Side-chain changes in a minibinder against a Bacteroidota phosphatase domain protein

The target is a serine/threonine-specific protein phosphatase domain-containing protein from Bacteroidota.

Target sequence: MAVLVVGDVHGCYYTLKSLISTYWDPTKDQLVLVGDFINKGPNSAKTLRYLLKKKREFPNRVFLIRGNHEQWFLDCFRKKSRNPTYLKLLEDFNELDFKENEVANILRLLPLSWENDSLLISHAGIALDALDPFDISTPDNVLINRKPLKLLPKFQVIGHNVVRDDKPLYRPKENAWYIDTGAWYRSKLSGLRFSAEKQHPEIIQVEVELKDRKRAFQK

Starting binder sequence: NRFLWDFLEKMAFEFKHVNNLSGYSFSSEGKRLRRKMFRIFMRFMEKLMKLEEDDDDDDDDDLEFELFELFERFEEAFNKYFSLYDASENRRR

A model of the two together, with the target as the first chain:
């Protein structure tokens, strides 16, 4: 039984679908996404719809972690934001019959972390000097952290901080994997497969689909 | 690359939008964020022009990553500015 962890998707729906349909066996394996399903890429609403369908089909195997872009949506919703990026995103959801309040209700329920005996997964990780990493009102929390991670006896696996190379990066000093390879503006969506019999994960990557390209800026 | 020009266009639109908002331009926090956005935008333009010039140096991947990081820092500042603007507008209502 393995855990497939997938990095920041940012509206790369067709690429995500390719990765999941090729590398995830829902009868054996758990699927964990690190957050940031929406924004930047062109297919945010399709991405969320797809992931919710998988969660509904396999509720005990699919886990969707909140990223800072999902929290940003919630903040915009609460403030009745006029941010043009937010308004454009609402149009994308409306085209798939997702109302603003329905999206907010979904995103509000997303957890900040996922954990088992060998893994702790969050969007941006538990920072070494965080005041309270799970209090999203504090600096360097698990949604926004860009500072070094606390060394834990289990792996931390994070997105958010785009790695310079186009493959996931292990940092021994943090015992942490960084898996955001910048799919929405580069060439790869990445994941890691952790299995009980191996000390280190298998790196999983797919090329970004053409239908997810050329939309880094809003149409 | 084309997406880098898309980043530039988005930042330019956003900065123009921020400059057209009234009422918050005199806040010290708002002024600080506007100056930060301006500095990032100018640095981005400078680096993008270097990438586009005739240059035998093949280290374009490092420059593209730096441009991405500048874009991300701009977007963070823009979103924070808009968060303050939204709060100010809600208090007026």
């Amino acid at each position: 039984m393995a855990v497939l962890v997938v990095g920041d998707v940012h509206g790369c729906y067709y690429t995500l679908k390719s990765l999941i349909s090729t590398y995830w066996d829902p009868t054996k394996d758990q699927l964990v996404l690190v957050g940031d399903f929406i924004n930047k890429g062109p297919n945010s609403a399709k991405t969320l719809r797809y992931l919710l369908k998988k969660k509904r089909e396999f509720p005990n195997r699919v886990f969707l972690i909140r990223g800072n872009h999902e929290q940003w949506f919630l903040d915009c919703f609460r403030k009745k934001s006029r941010n043009p990026t937010y308004l454009k995103l609402l149009e994308d959801f409306n085209e798939l019959d997702f109302k603003e309040n329905e999206v907010a209700n979904i995103l509000r329920l997303l957890p900040l972390s996922w954990e088992n005996d060998s893994l702790l997964i969050s969007h941006a990780g538990i920072a070494l000097d965080a005041l309270d990493p799970f209090d999203i009102s504090t600096p360097d929390n698990v949604l926004i952290n860009r500072k070094p991670l606390k060394l834990l006896p289990k792996f931390q696996v994070i997105g958010h901080n785009v790695v310079r190379d186009d493959k996931p990066l292990y940092r021994p000093k943090e015992n942490a994997w960084y898996i955001d390879t910048g799919a929405w503006y580069r060439s790869k969506l990445s994941g890691l497969r952790f299995s009980a019999e191996k000390q280190h994960p298998e790196i999983i990557q797919v090329e970004v689909e053409l239908k997810d390209r050329k939309r880094a800026f809003q149409k | 690359n084309r997406f880098l020009w898309d980043f530039l266009e988005k930042m330019a639109f956003e900065f123009k939008h921020v400059n057209n908002l009234s009422g918050y331009s005199f806040s010290s926090e708002g002024k600080r964020l506007r100056r930060k956005m301006f500095r990032i935008f100018m640095r981005f333009m400078e680096k993008l022009m270097k990438l586009e010039e005739d240059d035998d140096d093949d280290d374009d991947d490092d420059l593209e990553f730096e441009l991405f990081e500048l874009f991300e820092r701009f977007e963070e500042a823009f979103n924070k500015y808009f968060s303050l603007y939204d709060a100010s507008e809600n208090r007026r209502r």

All structures here are predicted, and every verdict on binding is computed from their interfaces rather than measured.

The first candidate, E9D+R93E, is predicted to be tolerated, with no real gain. In the binder's tail, Glu93 turns a like-charge encounter with target Arg82 into a salt bridge. In helix 1, Asp9 gives up a faint contact with target Phe217, and binder Asp6 also leaves that ring. The starting design remains the running best.

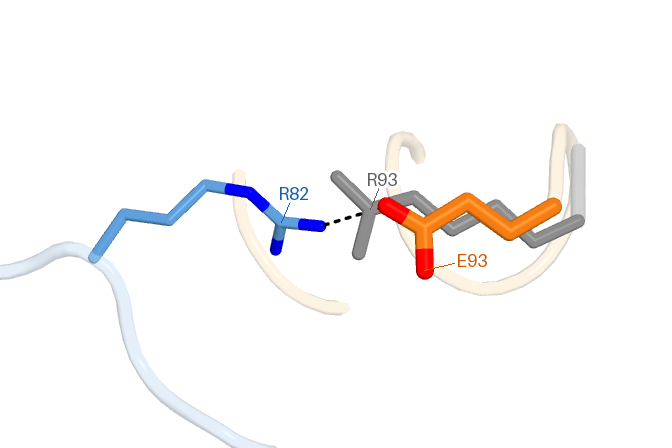
R93E beside target Arg82, with the old side chain in gray, the new one in orange and target residues in blue. Only one of the repeated predictions is pictured each time, with dashes for its possible hydrogen bonds; the description keeps to bonds found in a majority of the models.

With E9D+E76L, the modelled interaction gets weaker. Leucine cannot keep the salt bridge from Glu76, in binder helix 3, to target Arg146, and binder Phe65 slips off target Val163. Since E9D was tolerated in the previous pairing, suspicion falls on E76L.

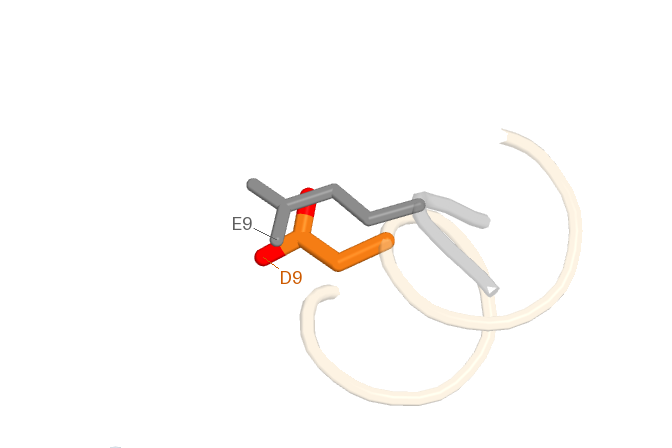
E9D, with no target residue near enough to draw.

D6M+F78M is a poorer predicted binder. Met6 adds packing on target Tyr185, while Met78, in helix 3, rests on target Asn83 instead of Pro84. Aromatic rings stack well on proline, so losing that pairing may matter, though the binder also loses its bridge to Arg146.

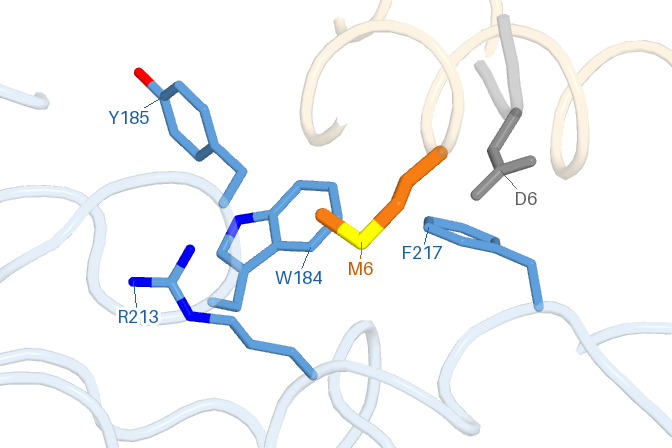
D6M with target Trp184, Tyr185, Arg213 and Phe217.

F7R+D86E is predicted to be severely damaging. Arg7 still lies on target Trp184 and Tyr185, and Glu86 keeps the hydrogen bonds to target Ser81 and the Arg82 backbone. These contacts hardly explain the drop. Burying a charge where a phenylalanine sat may be costly, and binder Phe3, Asp6 and Asn90 all lose their earlier partners.

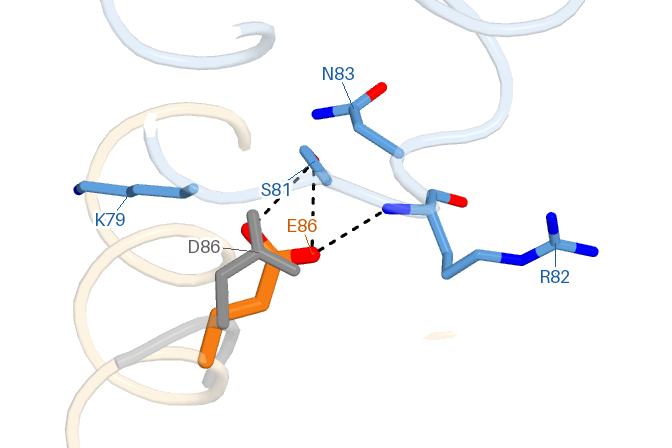
D86E with target Lys79, Ser81, Arg82 and Asn83.

Under E14P+F65M, the modelled interaction becomes much weaker. Phe65, in helix 3, covered target Val162, Val163 and Arg164, whereas methionine reaches only Val162. Binder Glu14 merely grazed target Thr85, but proline in its place may disrupt helix 1.

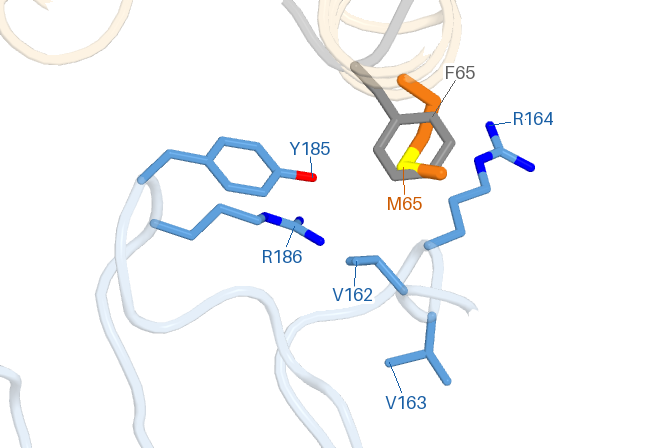
F65M with target Val162, Val163, Arg164, Tyr185 and Arg186.

F78E+S83R makes a far poorer predicted binder. Glu78 only brushes the target's Pro84, where phenylalanine had packed, and binder Arg83 loses the serine's hydrogen bond to target Lys79. A positive charge probably sits badly beside that lysine, but either change could be responsible.

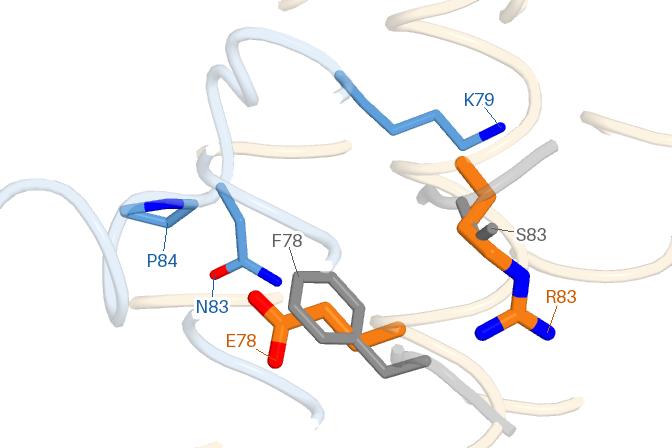
F78E+S83R with target Lys79, Asn83 and Pro84.

E14T+F65M is also predicted to be very damaging. Thr14 has no steady partner, Met65 packs only on target Arg164, and binder Phe78 comes away from Pro84. A large drop without the proline points toward the shared F65M, although position 14 changes in both candidates.

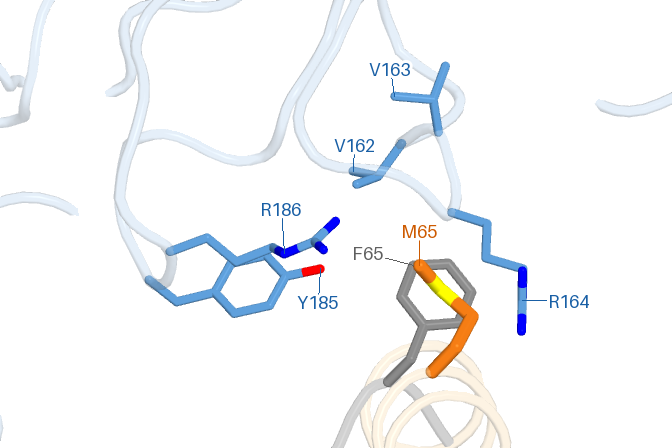
F65M near target Val162, Val163, Arg164, Tyr185 and Arg186.

The modelled interaction weakens sharply with F65G+F68L. Glycine offers no side chain to the target's Val162 to Arg164 loop. One helical turn along, Leu68 retains target Tyr185 but lets go of Val162 and Trp184. Shrinking both rings probably leaves this hydrophobic patch poorly covered.

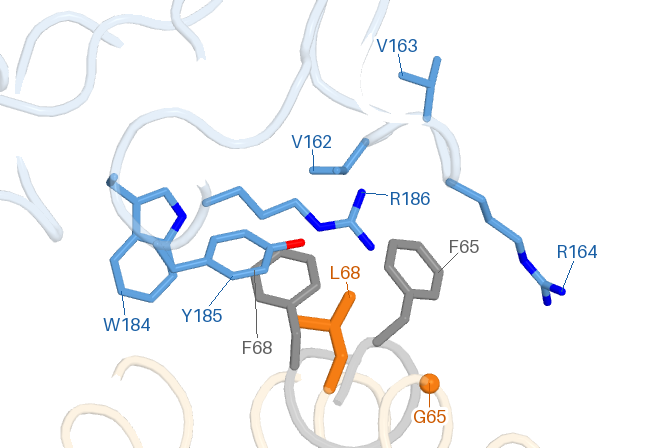
F65G+F68L with target Val162, Val163, Arg164, Trp184, Tyr185 and Arg186.

D6I+F78Y is predicted to be advantageous. Ile6 packs on target Trp184, where Asp6 had touched Phe217. Tyr78 keeps an aromatic ring and adds a hydroxyl, packing on target Asn83 and hydrogen bonding to Asn83 and Thr85, including the latter's backbone. The whole binder shifts: its Phe3 gains Arg186, Glu72 takes over Arg146 from Glu76, and Phe65 leaves the valines. Neither change can take sole credit, and both enter the running best.

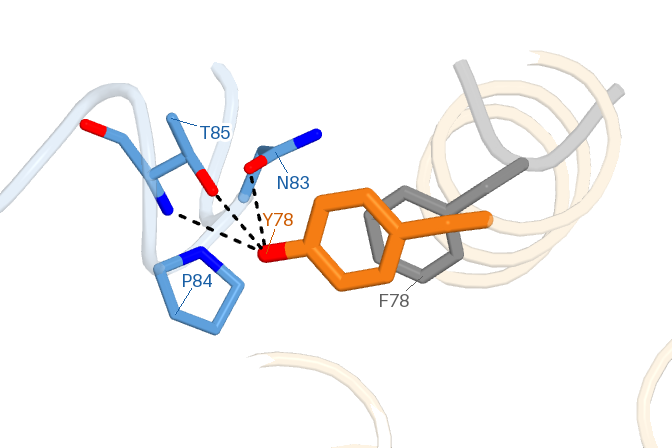
F78Y with target Asn83, Pro84 and Thr85.

On this new background, D61K+F65Y leaves the modelled interaction about level. Lys61, in helix 3, forms a salt bridge with target Asp165, and Tyr65 packs on Arg164 as phenylalanine did, but binder Lys10 loses target Trp184. Neither change is kept.

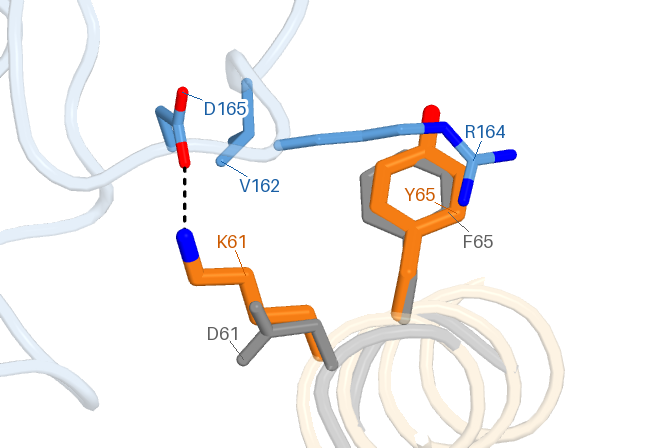
D61K+F65Y with target Val162, Arg164 and Asp165.

E9R+F65Y gives a poorer predicted binder. Tyr65 again rests on target Arg164, and Arg9 packs on target Phe217, replacing faint contacts with Arg215 and Ala216. Positive charge near Arg215 may be unfavorable, or the tyrosine may carry a cost that Lys61 previously offset.

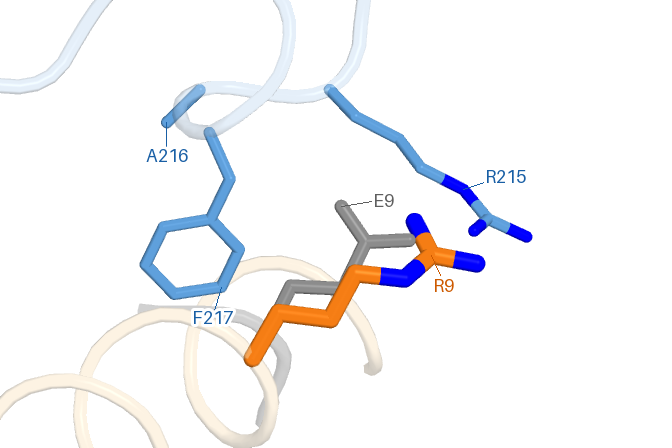
E9R with target Arg215, Ala216 and Phe217.

For Y78D+E89M, the modelled interaction is far weaker. Met89 packs on target Arg82 just as glutamate did, though without the complementary charge. Short Asp78 scarcely reaches target Asn83 and loses the tyrosine's hydrogen bonds. Together with the methionine and glutamate results, this suggests that position 78 needs a ring.

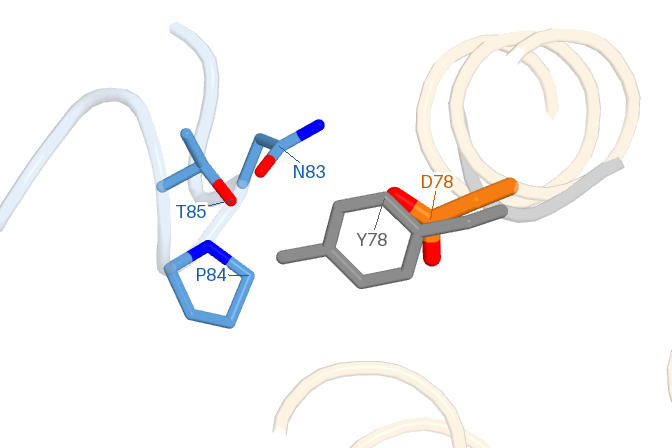
Y78D with target Asn83, Pro84 and Thr85.

R2E+I6D is predicted to be damaging. Near the binder's N-terminus, Glu2 abandons the arginine's packing on target Phe217, and the restored Asp6 touches Ala216 instead of Trp184. Binder Phe3, Lys10 and Phe13 lose contacts too, so isoleucine may help seat helix 1 in this pose, although R2E clouds the comparison.

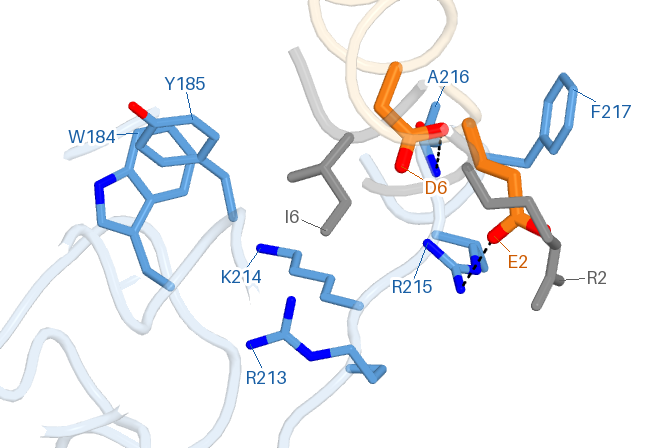
R2E+I6D with target Trp184, Tyr185 and Arg213 through Phe217.

F65V+E72F weakens the modelled interaction. Val65 is barely long enough to meet target Arg164, and binder Phe68 loses Val162. Phe72, in helix 3, packs on target Arg146 but cannot replace the glutamate's salt bridges to Lys40 and Arg146, a basic pair that likely prefers an acid.

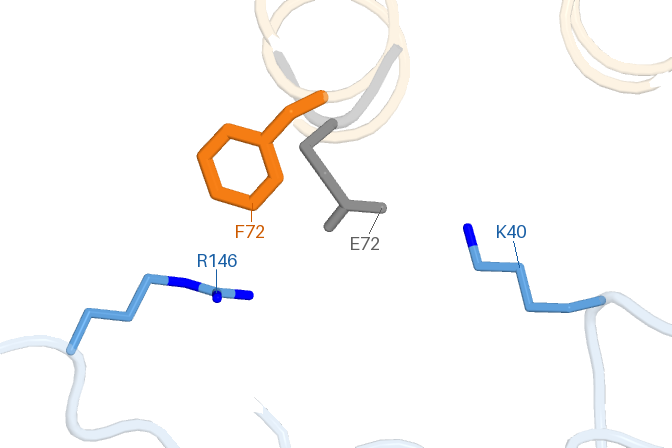
E72F with target Lys40 and Arg146.

With E75D+F82W, both in helix 3, the modelled interaction gets stronger. Asp75 forms a salt bridge with target Lys40, where the longer glutamate had no stable partner. The broader ring of Trp82 keeps target Asn83 and Pro84 and extends onto Arg82, while binder Phe65 regains Val162. Charge pairing and wider packing may both contribute, and the pair joins the running best.

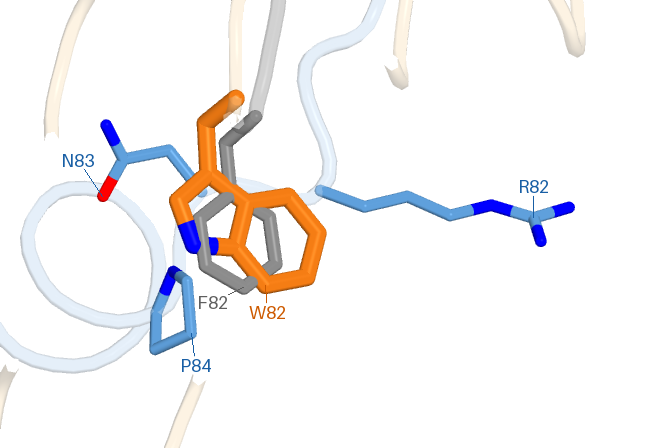
F82W with target Arg82, Asn83 and Pro84.

F65Y+F71H is a poorer predicted binder. Tyr65 holds target Arg164 but not Val162. His71, in helix 3, still meets target Trp184, though with a smaller, more polar ring. Binder Lys10 and Asp75 both lose target Lys40, so the cost may extend beyond the changed sites.

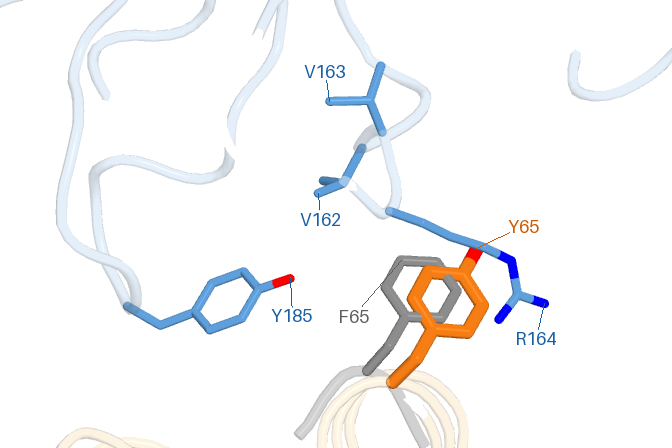
F65Y with target Val162, Val163, Arg164 and Tyr185.

The best design overall carries D6I+E75D+F78Y+F82W. It is a far better predicted binder than the start, and its interface is modelled with confidence.

Final binder sequence: NRFLWIFLEKMAFEFKHVNNLSGYSFSSEGKRLRRKMFRIFMRFMEKLMKLEEDDDDDDDDDLEFELFELFERFDEAYNKYWSLYDASENRRR

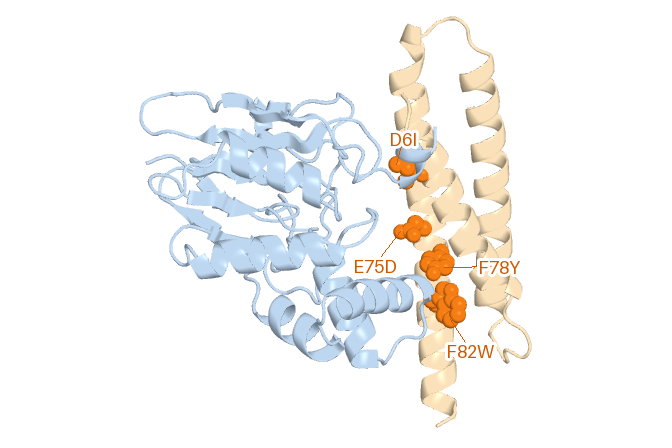
The whole final complex, with the target in pale blue, the binder in pale orange and side chains that differ from the start as orange spheres.

The predictions favor a binder that covers the target's Trp184, Tyr185 and Val162 with hydrophobic side chains: isoleucine at binder position 6 and phenylalanine at 3, 7, 65, 68 and 71. At the target's Arg82 to Thr85 stretch, they favor large aromatics that can pack or hydrogen bond, with tyrosine at 78 and tryptophan at 82. Around these patches, binder Asp62, Glu72, Asp75 and Glu9 pair with target Arg164, Lys40 and Arg215, while binder Asn79, Ser83 and Asp86 hydrogen bond to target Asn83, Lys79 and Ser81.

The predictions disfavor nonaromatic residues at 65 or 78, charge at 7, smaller side chains at 68 or 71, and removal of the acid at 72. Tyrosine at 65 is at best tolerated, and a new salt bridge from 61 or 93 comes with no clear gain. Because every candidate pairs its changes, these preferences for single positions remain inferences.